# Substitutions in a nanobody against a Bordetella RND transporter

The surface that the nanobody covered on this Bordetella RND transporter comprised a loop running into a strand, plus a nearby turn and its flanking strands. It mixed hydrophobic side chains, charged groups and exposed backbone. All structures and binding effects described here were computed, not measured.

Target sequence, possibly a single domain: MGFSRKLGSTFAMTTAMAVVSLATPMAFAQQASASGEVRRIDPAAGTVTIKHDAIAALDLPAMTLVYQAEPKLLADIKAGDKVSFTATRKDGRYIVTAISK

Starting nanobody: EVQLVESGGGLVQTGDSLRLSCAASGSIDDIILEAWFRQAPGKQRELVARVESDGSTYYADFAKVRFTISRDTAKQTVYLQMSSLRPEDTAVYYCAVFTELRAYWGQGTQVTVSS

Predicted starting complex, target first:
Amino acid sequence: MGFSRKLGSTFAMTTAMAVVSLATPMAFAQQASASGEVRRIDPAAGTVTIKHDAIAALDLPAMTLVYQAEPKLLADIKAGDKVSFTATRKDGRYIVTAISK
Amino acid sequence: EVQLVESGGGLVQTGDSLRLSCAASGSIDDIILEAWFRQAPGKQRELVARVESDGSTYYADFAKVRFTISRDTAKQTVYLQMSSLRPEDTAVYYCAVFTELRAYWGQGTQVTVSS
Repeated sequence: MGFSRKLGSTFAMTTAMAVVSLATPMAFAQQASASGEVRRIDPAAGTVTIKHDAIAALDLPAMTLVYQAEPKLLADIKAGDKVSFTATRKDGRYIVTAISK
Repeated sequence: EVQLVESGGGLVQTGDSLRLSCAASGSIDDIILEAWFRQAPGKQRELVARVESDGSTYYADFAKVRFTISRDTAKQTVYLQMSSLRPEDTAVYYCAVFTELRAYWGQGTQVTVSS
């Protein structure tokens, strides 16, 4: 891409400012916020099932999907709640990193 | 692990048709929907079409007239028939299968449409 031409290498001094590497170190950069309705919750398993519209940044169509979540995030969440949440994708599975009613 | 493998891509001319196929290397249980996405150079990946377990289909606006998604459940294969191809359809095309628990993605097949 455009960055490949910048081999330019004043020995990384420029990279310290521009962090050419930064453009790519989005190790789990596919993260998005969305809204949905909680369909099921299993705090012991650390899962929450959410019906949501398409989430383009995560390449998700409109669907009902089981998300993984730390149990403490789910403490006040119950089925039927409408929620705002942040999620990321890892290895084909989806993780909620923040959720609120 | 089950892998999805796309085929049928290639270099074609404006106005041509192509049929993309996507096959799973093993069984995937409890499929909710199957879909085709595409990613053109420098663009975000976008939905092209999907087919749900009840047979309902949805298409992106650019695909509604020119593309058809279909499924052969006995073969665990999903197809994208593309007609009247245009240079702006040039992209890597990915198939995806969604279950309640996860998504499966193929590696992609390149479609290039020349003027």

Numbering is sequential along each chain, not by an antibody scheme. All substitutions were in the binder, and each mutant was compared with the current lead, initially the starting nanobody.

At the outset, binder F98 in CDR3 lay against target L60, P61 and M63, and binder L33 in CDR1 also touched P61. Framework residues F37, R45 and W105 surrounded target D59, with R45 forming a salt bridge. CDR3 made backbone hydrogen bonds to target V66 and G92.

## L to W at position 101, R to Y at position 102

This mutant was expected to be a weaker binder. In CDR3, W101 kept the leucine's contact with target V66 and reached T47. Y102 still lay against target R93, without the arginine's like charge, and also touched G92. These apparent gains did not explain the result.

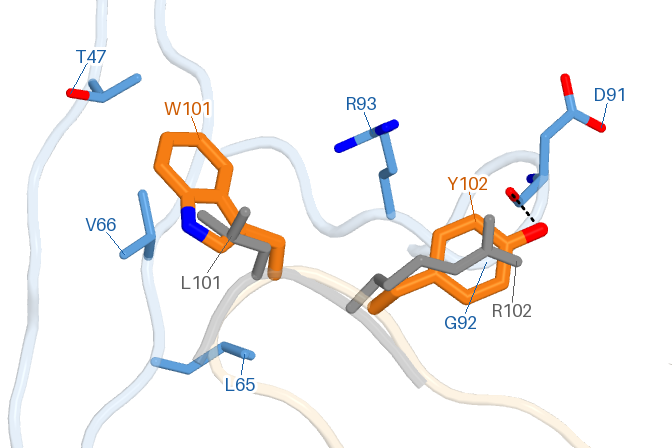
L to W at position 101 and R to Y at position 102 near target T47, V66, G92 and R93, with old side chains gray, new ones orange and target residues blue. Here and below, any dashes link polar atoms that lie close in one sampled model; the discussion ignores those that don't recur across predictions.

## F to L at position 98, E to W at position 100

Predicted affinity fell sharply. The mutant could not be placed reliably on the target, so its contacts were unknown. It gave up both the ring against target L60, P61 and M63 and the glutamate's salt bridge to target R40.

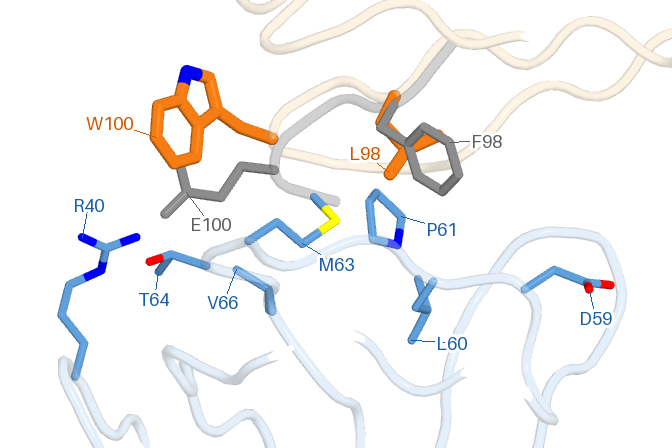
F to L at position 98 and E to W at position 100, overlaid on the earlier pose near target R40, P61 and V66.

## L to I at position 33, F to L at position 98

The pair was predicted to be highly deleterious, and no dependable binding mode emerged. Both original residues had touched target P61. Since the replacements were also hydrophobic, shape probably mattered here.

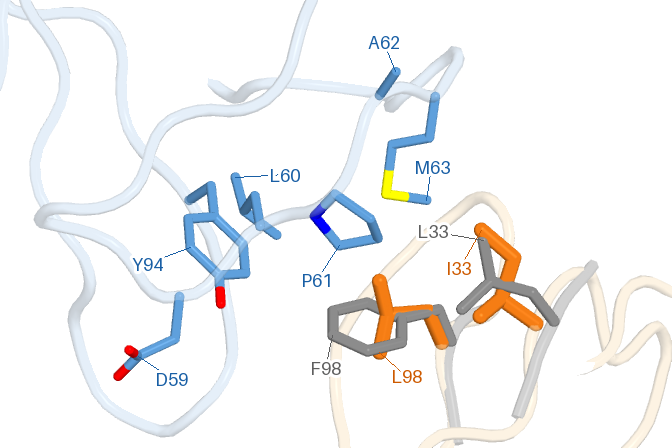
L to I at position 33 and F to L at position 98 near target L60, P61 and M63.

## F to L at position 98, E to V at position 100

Predicted binding was much weaker, again with an uncertain placement. Leucine at 98 had now fared badly with three different partners. That suggested it could not replace the broad phenyl face against the target, although it was never tried alone.

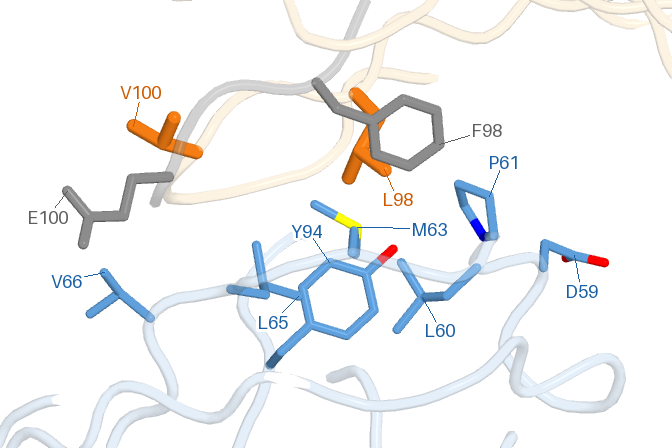
F to L at position 98 and E to V at position 100 near target P61, M63 and V66.

## R to K at position 50, E to I at position 100

These substitutions were predicted to be harmful. In CDR2, R50 had grazed target P61, whereas K50 hydrogen-bonded to the backbone of target A62. I100 still touched target V66 but lost the backbone bond to it and the salt bridge to R40. Binder L101 also left V66. Loosening along this strand may have outweighed new contacts from binder L33 and L47 to target M63 and P61, respectively.

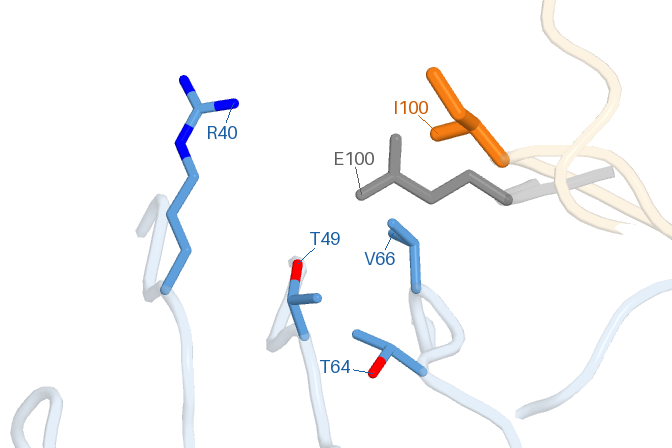
E to I at position 100 near target R40, T64 and V66.

## E to M at position 34, L to F at position 101

Predicted affinity rose, and this mutant became the current lead. Position 34 in CDR1 had no steady target contact before or after, while F101 touched target V66 as leucine had. The ring may have covered the valine better, or methionine may have suited the nanobody's own fold, but the contacts did not settle it.

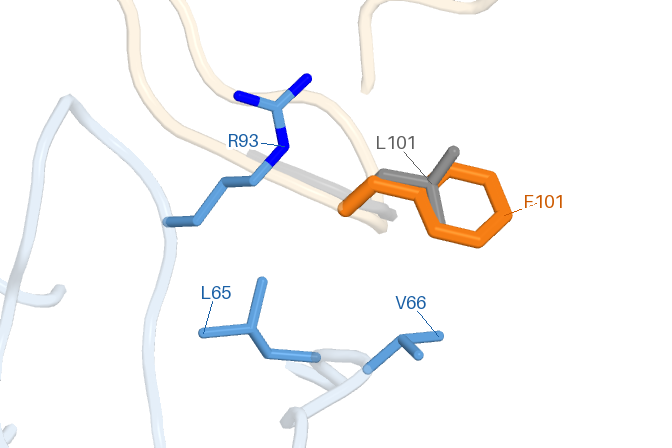
L to F at position 101 near target L65, V66 and R93.

## L to I at position 33, F to H at position 98

This mutant was expected to be a far weaker binder. I33 retained the contact with target P61, but H98 only brushed target L60, P61, M63 and their neighbors. The smaller, more polar ring was probably a poor match for this hydrophobic patch.

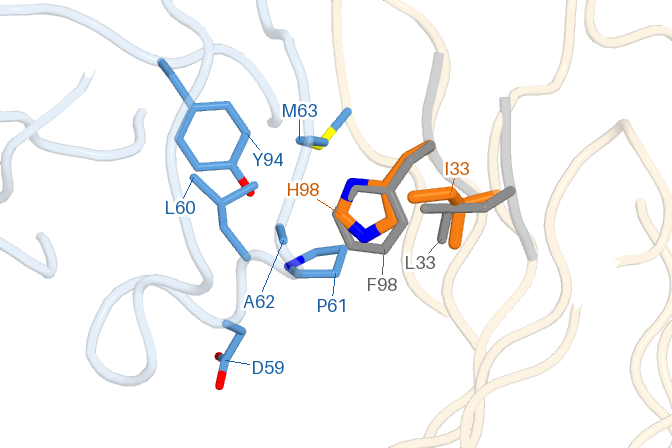
L to I at position 33 and F to H at position 98 near target L60, P61 and M63.

## F to Y at position 98, E to A at position 100

The combination was predicted to be neutral, and the lead was retained. Y98 preserved the phenylalanine's contacts and added a hydrogen bond to the backbone of target D59, although binder R45 fitted less closely against D59. A100 lost the salt bridge to target R40 and the side-chain contact with V66, but kept the backbone bond. That salt bridge therefore seemed dispensable.

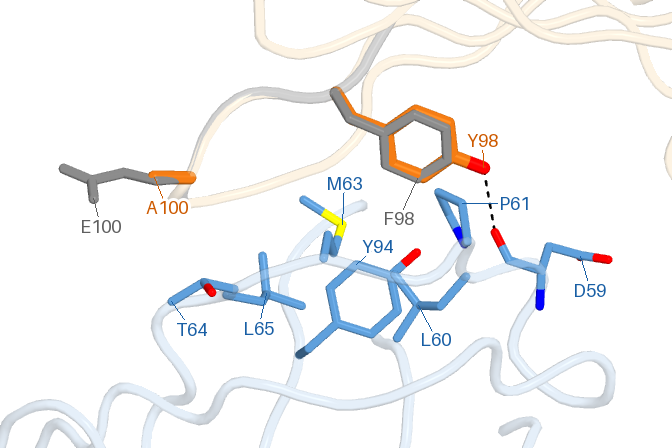
F to Y at position 98 and E to A at position 100 near target D59, P61 and M63.

## L to N at position 33, T to E at position 99

Predicted affinity dropped steeply, and the complex could not be modelled with confidence. L33 had rested against target P61, and T99 in CDR3 had lightly touched target M63 and L65. A polar amide and a negative charge may have suited these nonpolar neighbors poorly.

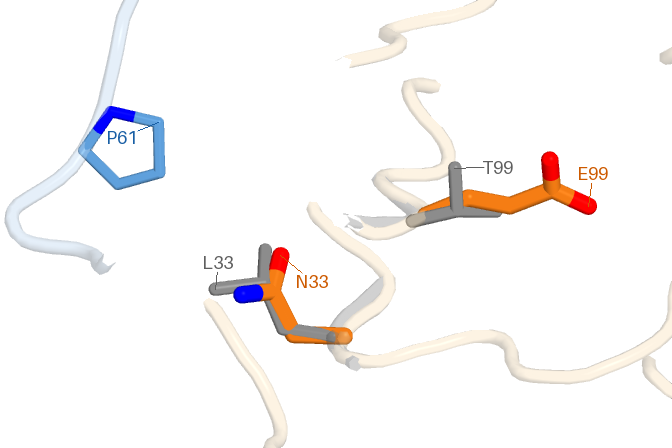
L to N at position 33 and T to E at position 99, overlaid on the earlier pose near target P61.

## E to D at position 52, E to A at position 100

Predicted binding was stronger, so both substitutions were carried forward. Position 52 in CDR2 made no lasting target contact with either side chain. A100 again gave up the salt bridge while holding the backbone of target V66, and binder R50 gained a hydrogen bond to the backbone of target A62. That bond may have helped, but neither substitution could be credited alone.

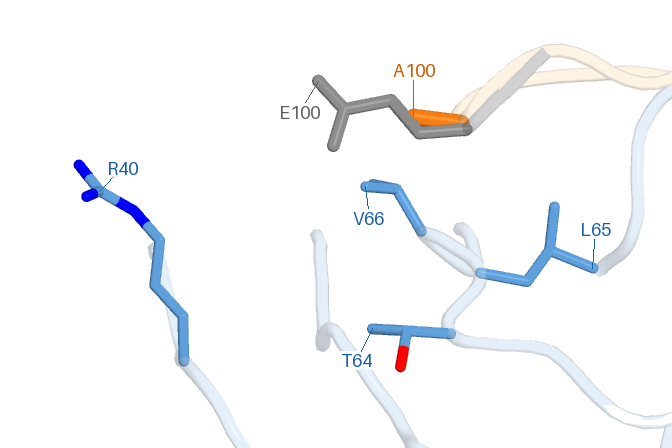
E to A at position 100 near target R40 and V66.

## D to S at position 29, A to S at position 103

The pair was predicted to be beneficial and gave the new lead. Position 29 in CDR1 had no steady target contact in either form. In CDR3, S103 kept the alanine's backbone bond to target G92 and its contact with Y94, and added a hydrogen bond to Y94. A hydroxyl that added little bulk offered a plausible, though unisolated, explanation.

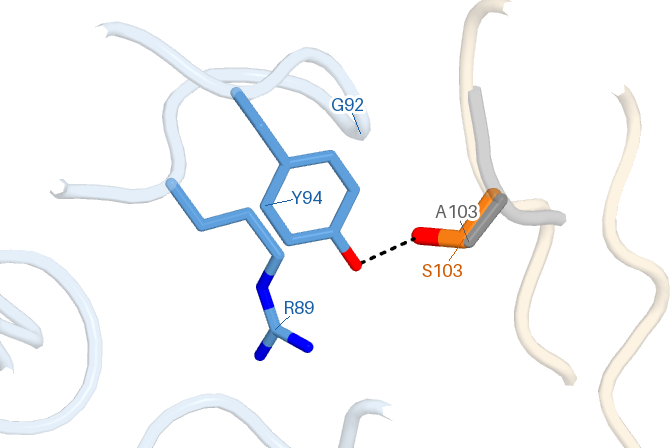
A to S at position 103 near target R89, G92 and Y94.

## L to F at position 33, F to G at position 98

These substitutions were predicted to be very harmful, leaving no trustworthy model of the complex. Glycine removed the side chain that had covered target L60, P61 and M63, and a ring at 33 apparently could not compensate.

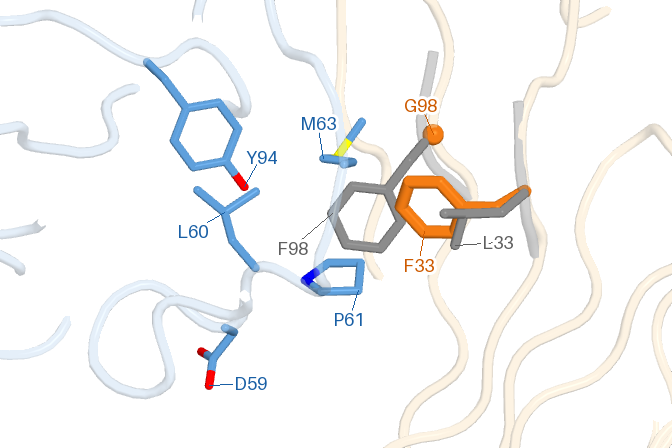
L to F at position 33 and F to G at position 98, overlaid on the earlier pose near target L60, P61 and M63.

## T to F at position 99, R to T at position 102

Predicted affinity fell. F99 only skimmed target M63 and L65, as threonine had. In the current lead, R102 lay along target R93 and hydrogen-bonded to the backbone of D91, whereas T102 bonded to the backbone of target G92 instead. Binder S103 traded its backbone bond with G92 for a bond to target R89, and binder F101 left target V66. The arginine may have helped position CDR3 despite the nearby like charge.

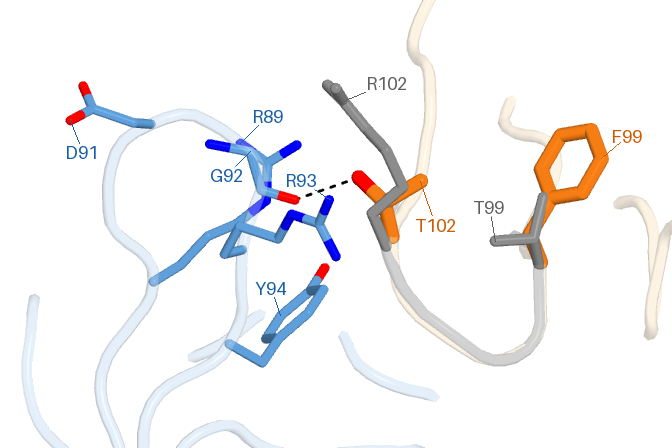
T to F at position 99 and R to T at position 102 near target D91, G92 and R93.

## R to F at position 50, F to I at position 101

This mutant was predicted to be harmless but no improvement, so the lead stood. F50 exchanged the hydrogen bond to target A62 for contact with P61, and I101 still touched target V66. Both sites appeared to allow alternatives.

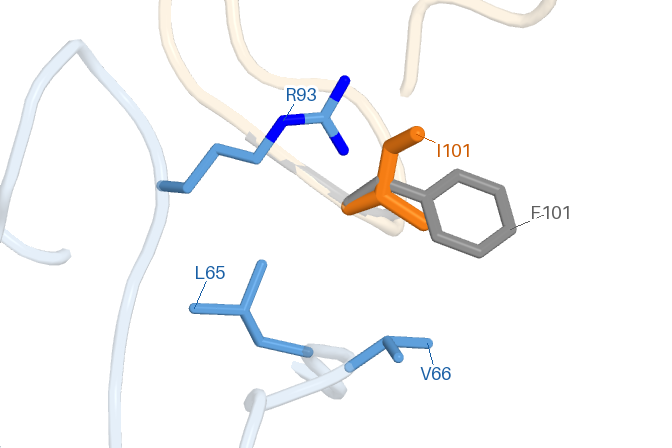
F to I at position 101 near target L65, V66 and R93.

## F to W at position 98, S to L at position 103

Predicted binding was far weaker, with no convincing placement. Tryptophan may have been too large for the patch around target P61. Leucine added bulk beside target Y94 and removed the hydroxyl that had bonded to it. Either could have been responsible.

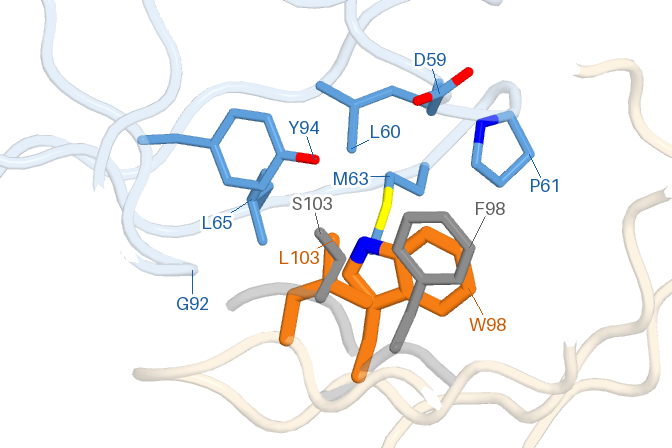
F to W at position 98 and S to L at position 103 near target P61, G92 and Y94.

## F to Y at position 98, S to A at position 103

This mutant was expected to be a weaker binder. Y98 again kept the hydrophobic contacts and bonded to the backbone of target D59. A103 held the backbone of target G92 but lost the hydrogen bond and contact with Y94. Since tyrosine had been tolerated in an earlier pair, losing serine was the likelier cause.

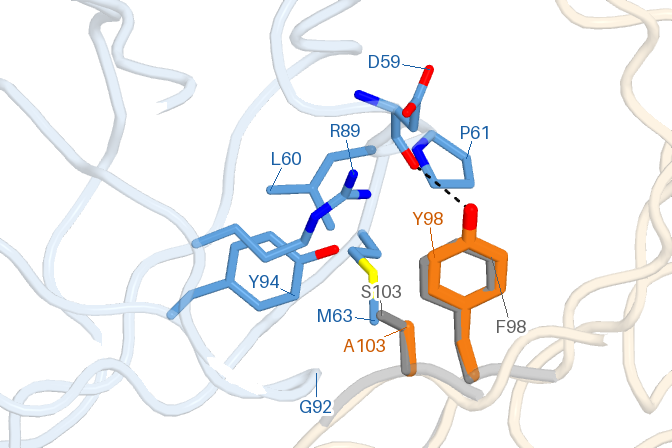
F to Y at position 98 and S to A at position 103 near target D59, G92 and Y94.

## I to L at position 32, S to N at position 103

The predicted effect was severely deleterious, and the binding mode was unresolved. I32 in CDR1 had only grazed target M63 and T64. Asparagine may have crowded the serine's site beside target G92 and Y94, though an effect from L32 could not be excluded.

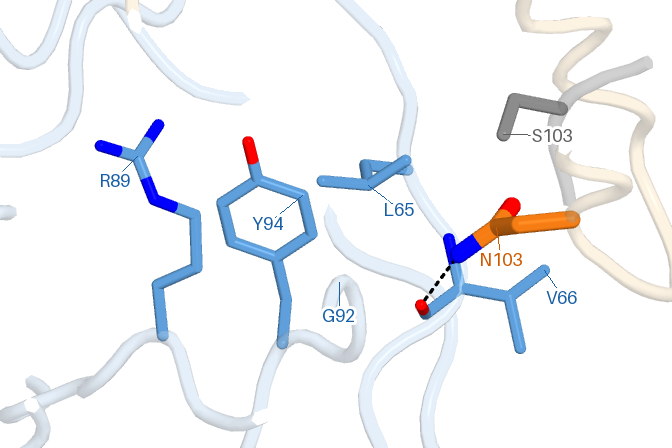
S to N at position 103 near target R89, G92 and Y94.

## R to F at position 50, S to Q at position 103

Predicted affinity fell substantially. F50 again swapped the bond to target A62 for contact with P61. Q103 kept its hold on target G92 and still touched Y94, but its side chain hydrogen-bonded to target R89 and the L58 backbone instead of Y94. The nanobody shifted, with binder L33 leaving target P61 and binder R45 loosening against target D59. As F50 had been tolerated earlier, the longer glutamine probably caused the displacement.

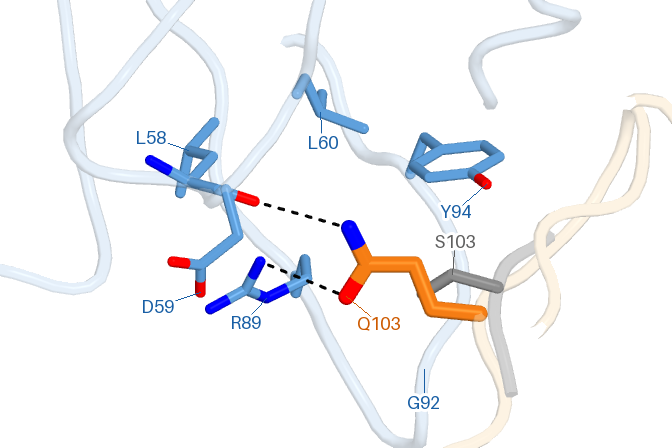
S to Q at position 103 near target L58, R89 and Y94.

## The final design and what the target wants

The best design carried D to S at position 29, E to M at position 34, E to D at position 52, E to A at position 100, L to F at position 101 and A to S at position 103. It was expected to be a much stronger binder than the starting nanobody, and its interface was modelled with confidence.

Final sequence: EVQLVESGGGLVQTGDSLRLSCAASGSISDIILMAWFRQAPGKQRELVARVDSDGSTYYADFAKVRFTISRDTAKQTVYLQMSSLRPEDTAVYYCAVFTAFRSYWGQGTQVTVSS

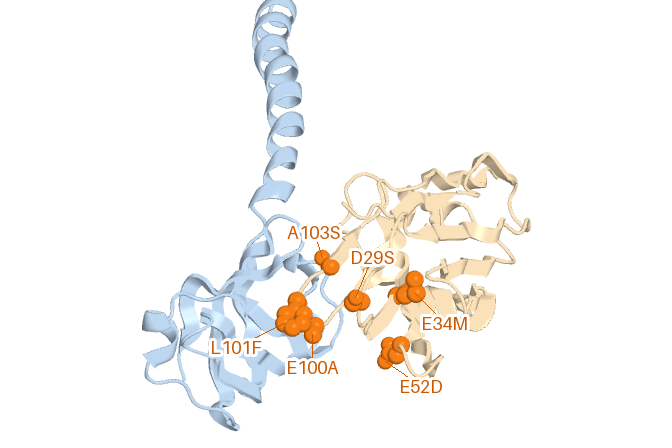
The final complex, with the target pale blue, the binder pale orange and side chains that differ from the start as orange spheres.

The predictions favored phenylalanine at binder position 98 against target L60, P61 and M63, with tyrosine the only alternative tolerated. They also favored keeping binder L33 beside target P61, although it was never changed alone. Binder F37, R45 and W105 surrounded target D59 in the final design, but no replacements were tested.

Along the rest of CDR3, the predictions favored preserving the backbone bonds to target V66 and G92. Alanine sufficed at 100, phenylalanine or isoleucine suited 101, and arginine was preferred at 102. At 103, a small serine able to hydrogen-bond to target Y94 fared best.

The changes to avoid, each seen only in pairs, were leucine, glycine, histidine or tryptophan at 98, larger side chains at 103, and polar or charged replacements at 33 and 99. Extra contacts did not raise predicted affinity when they came with a looser hold on the target's loop or strand.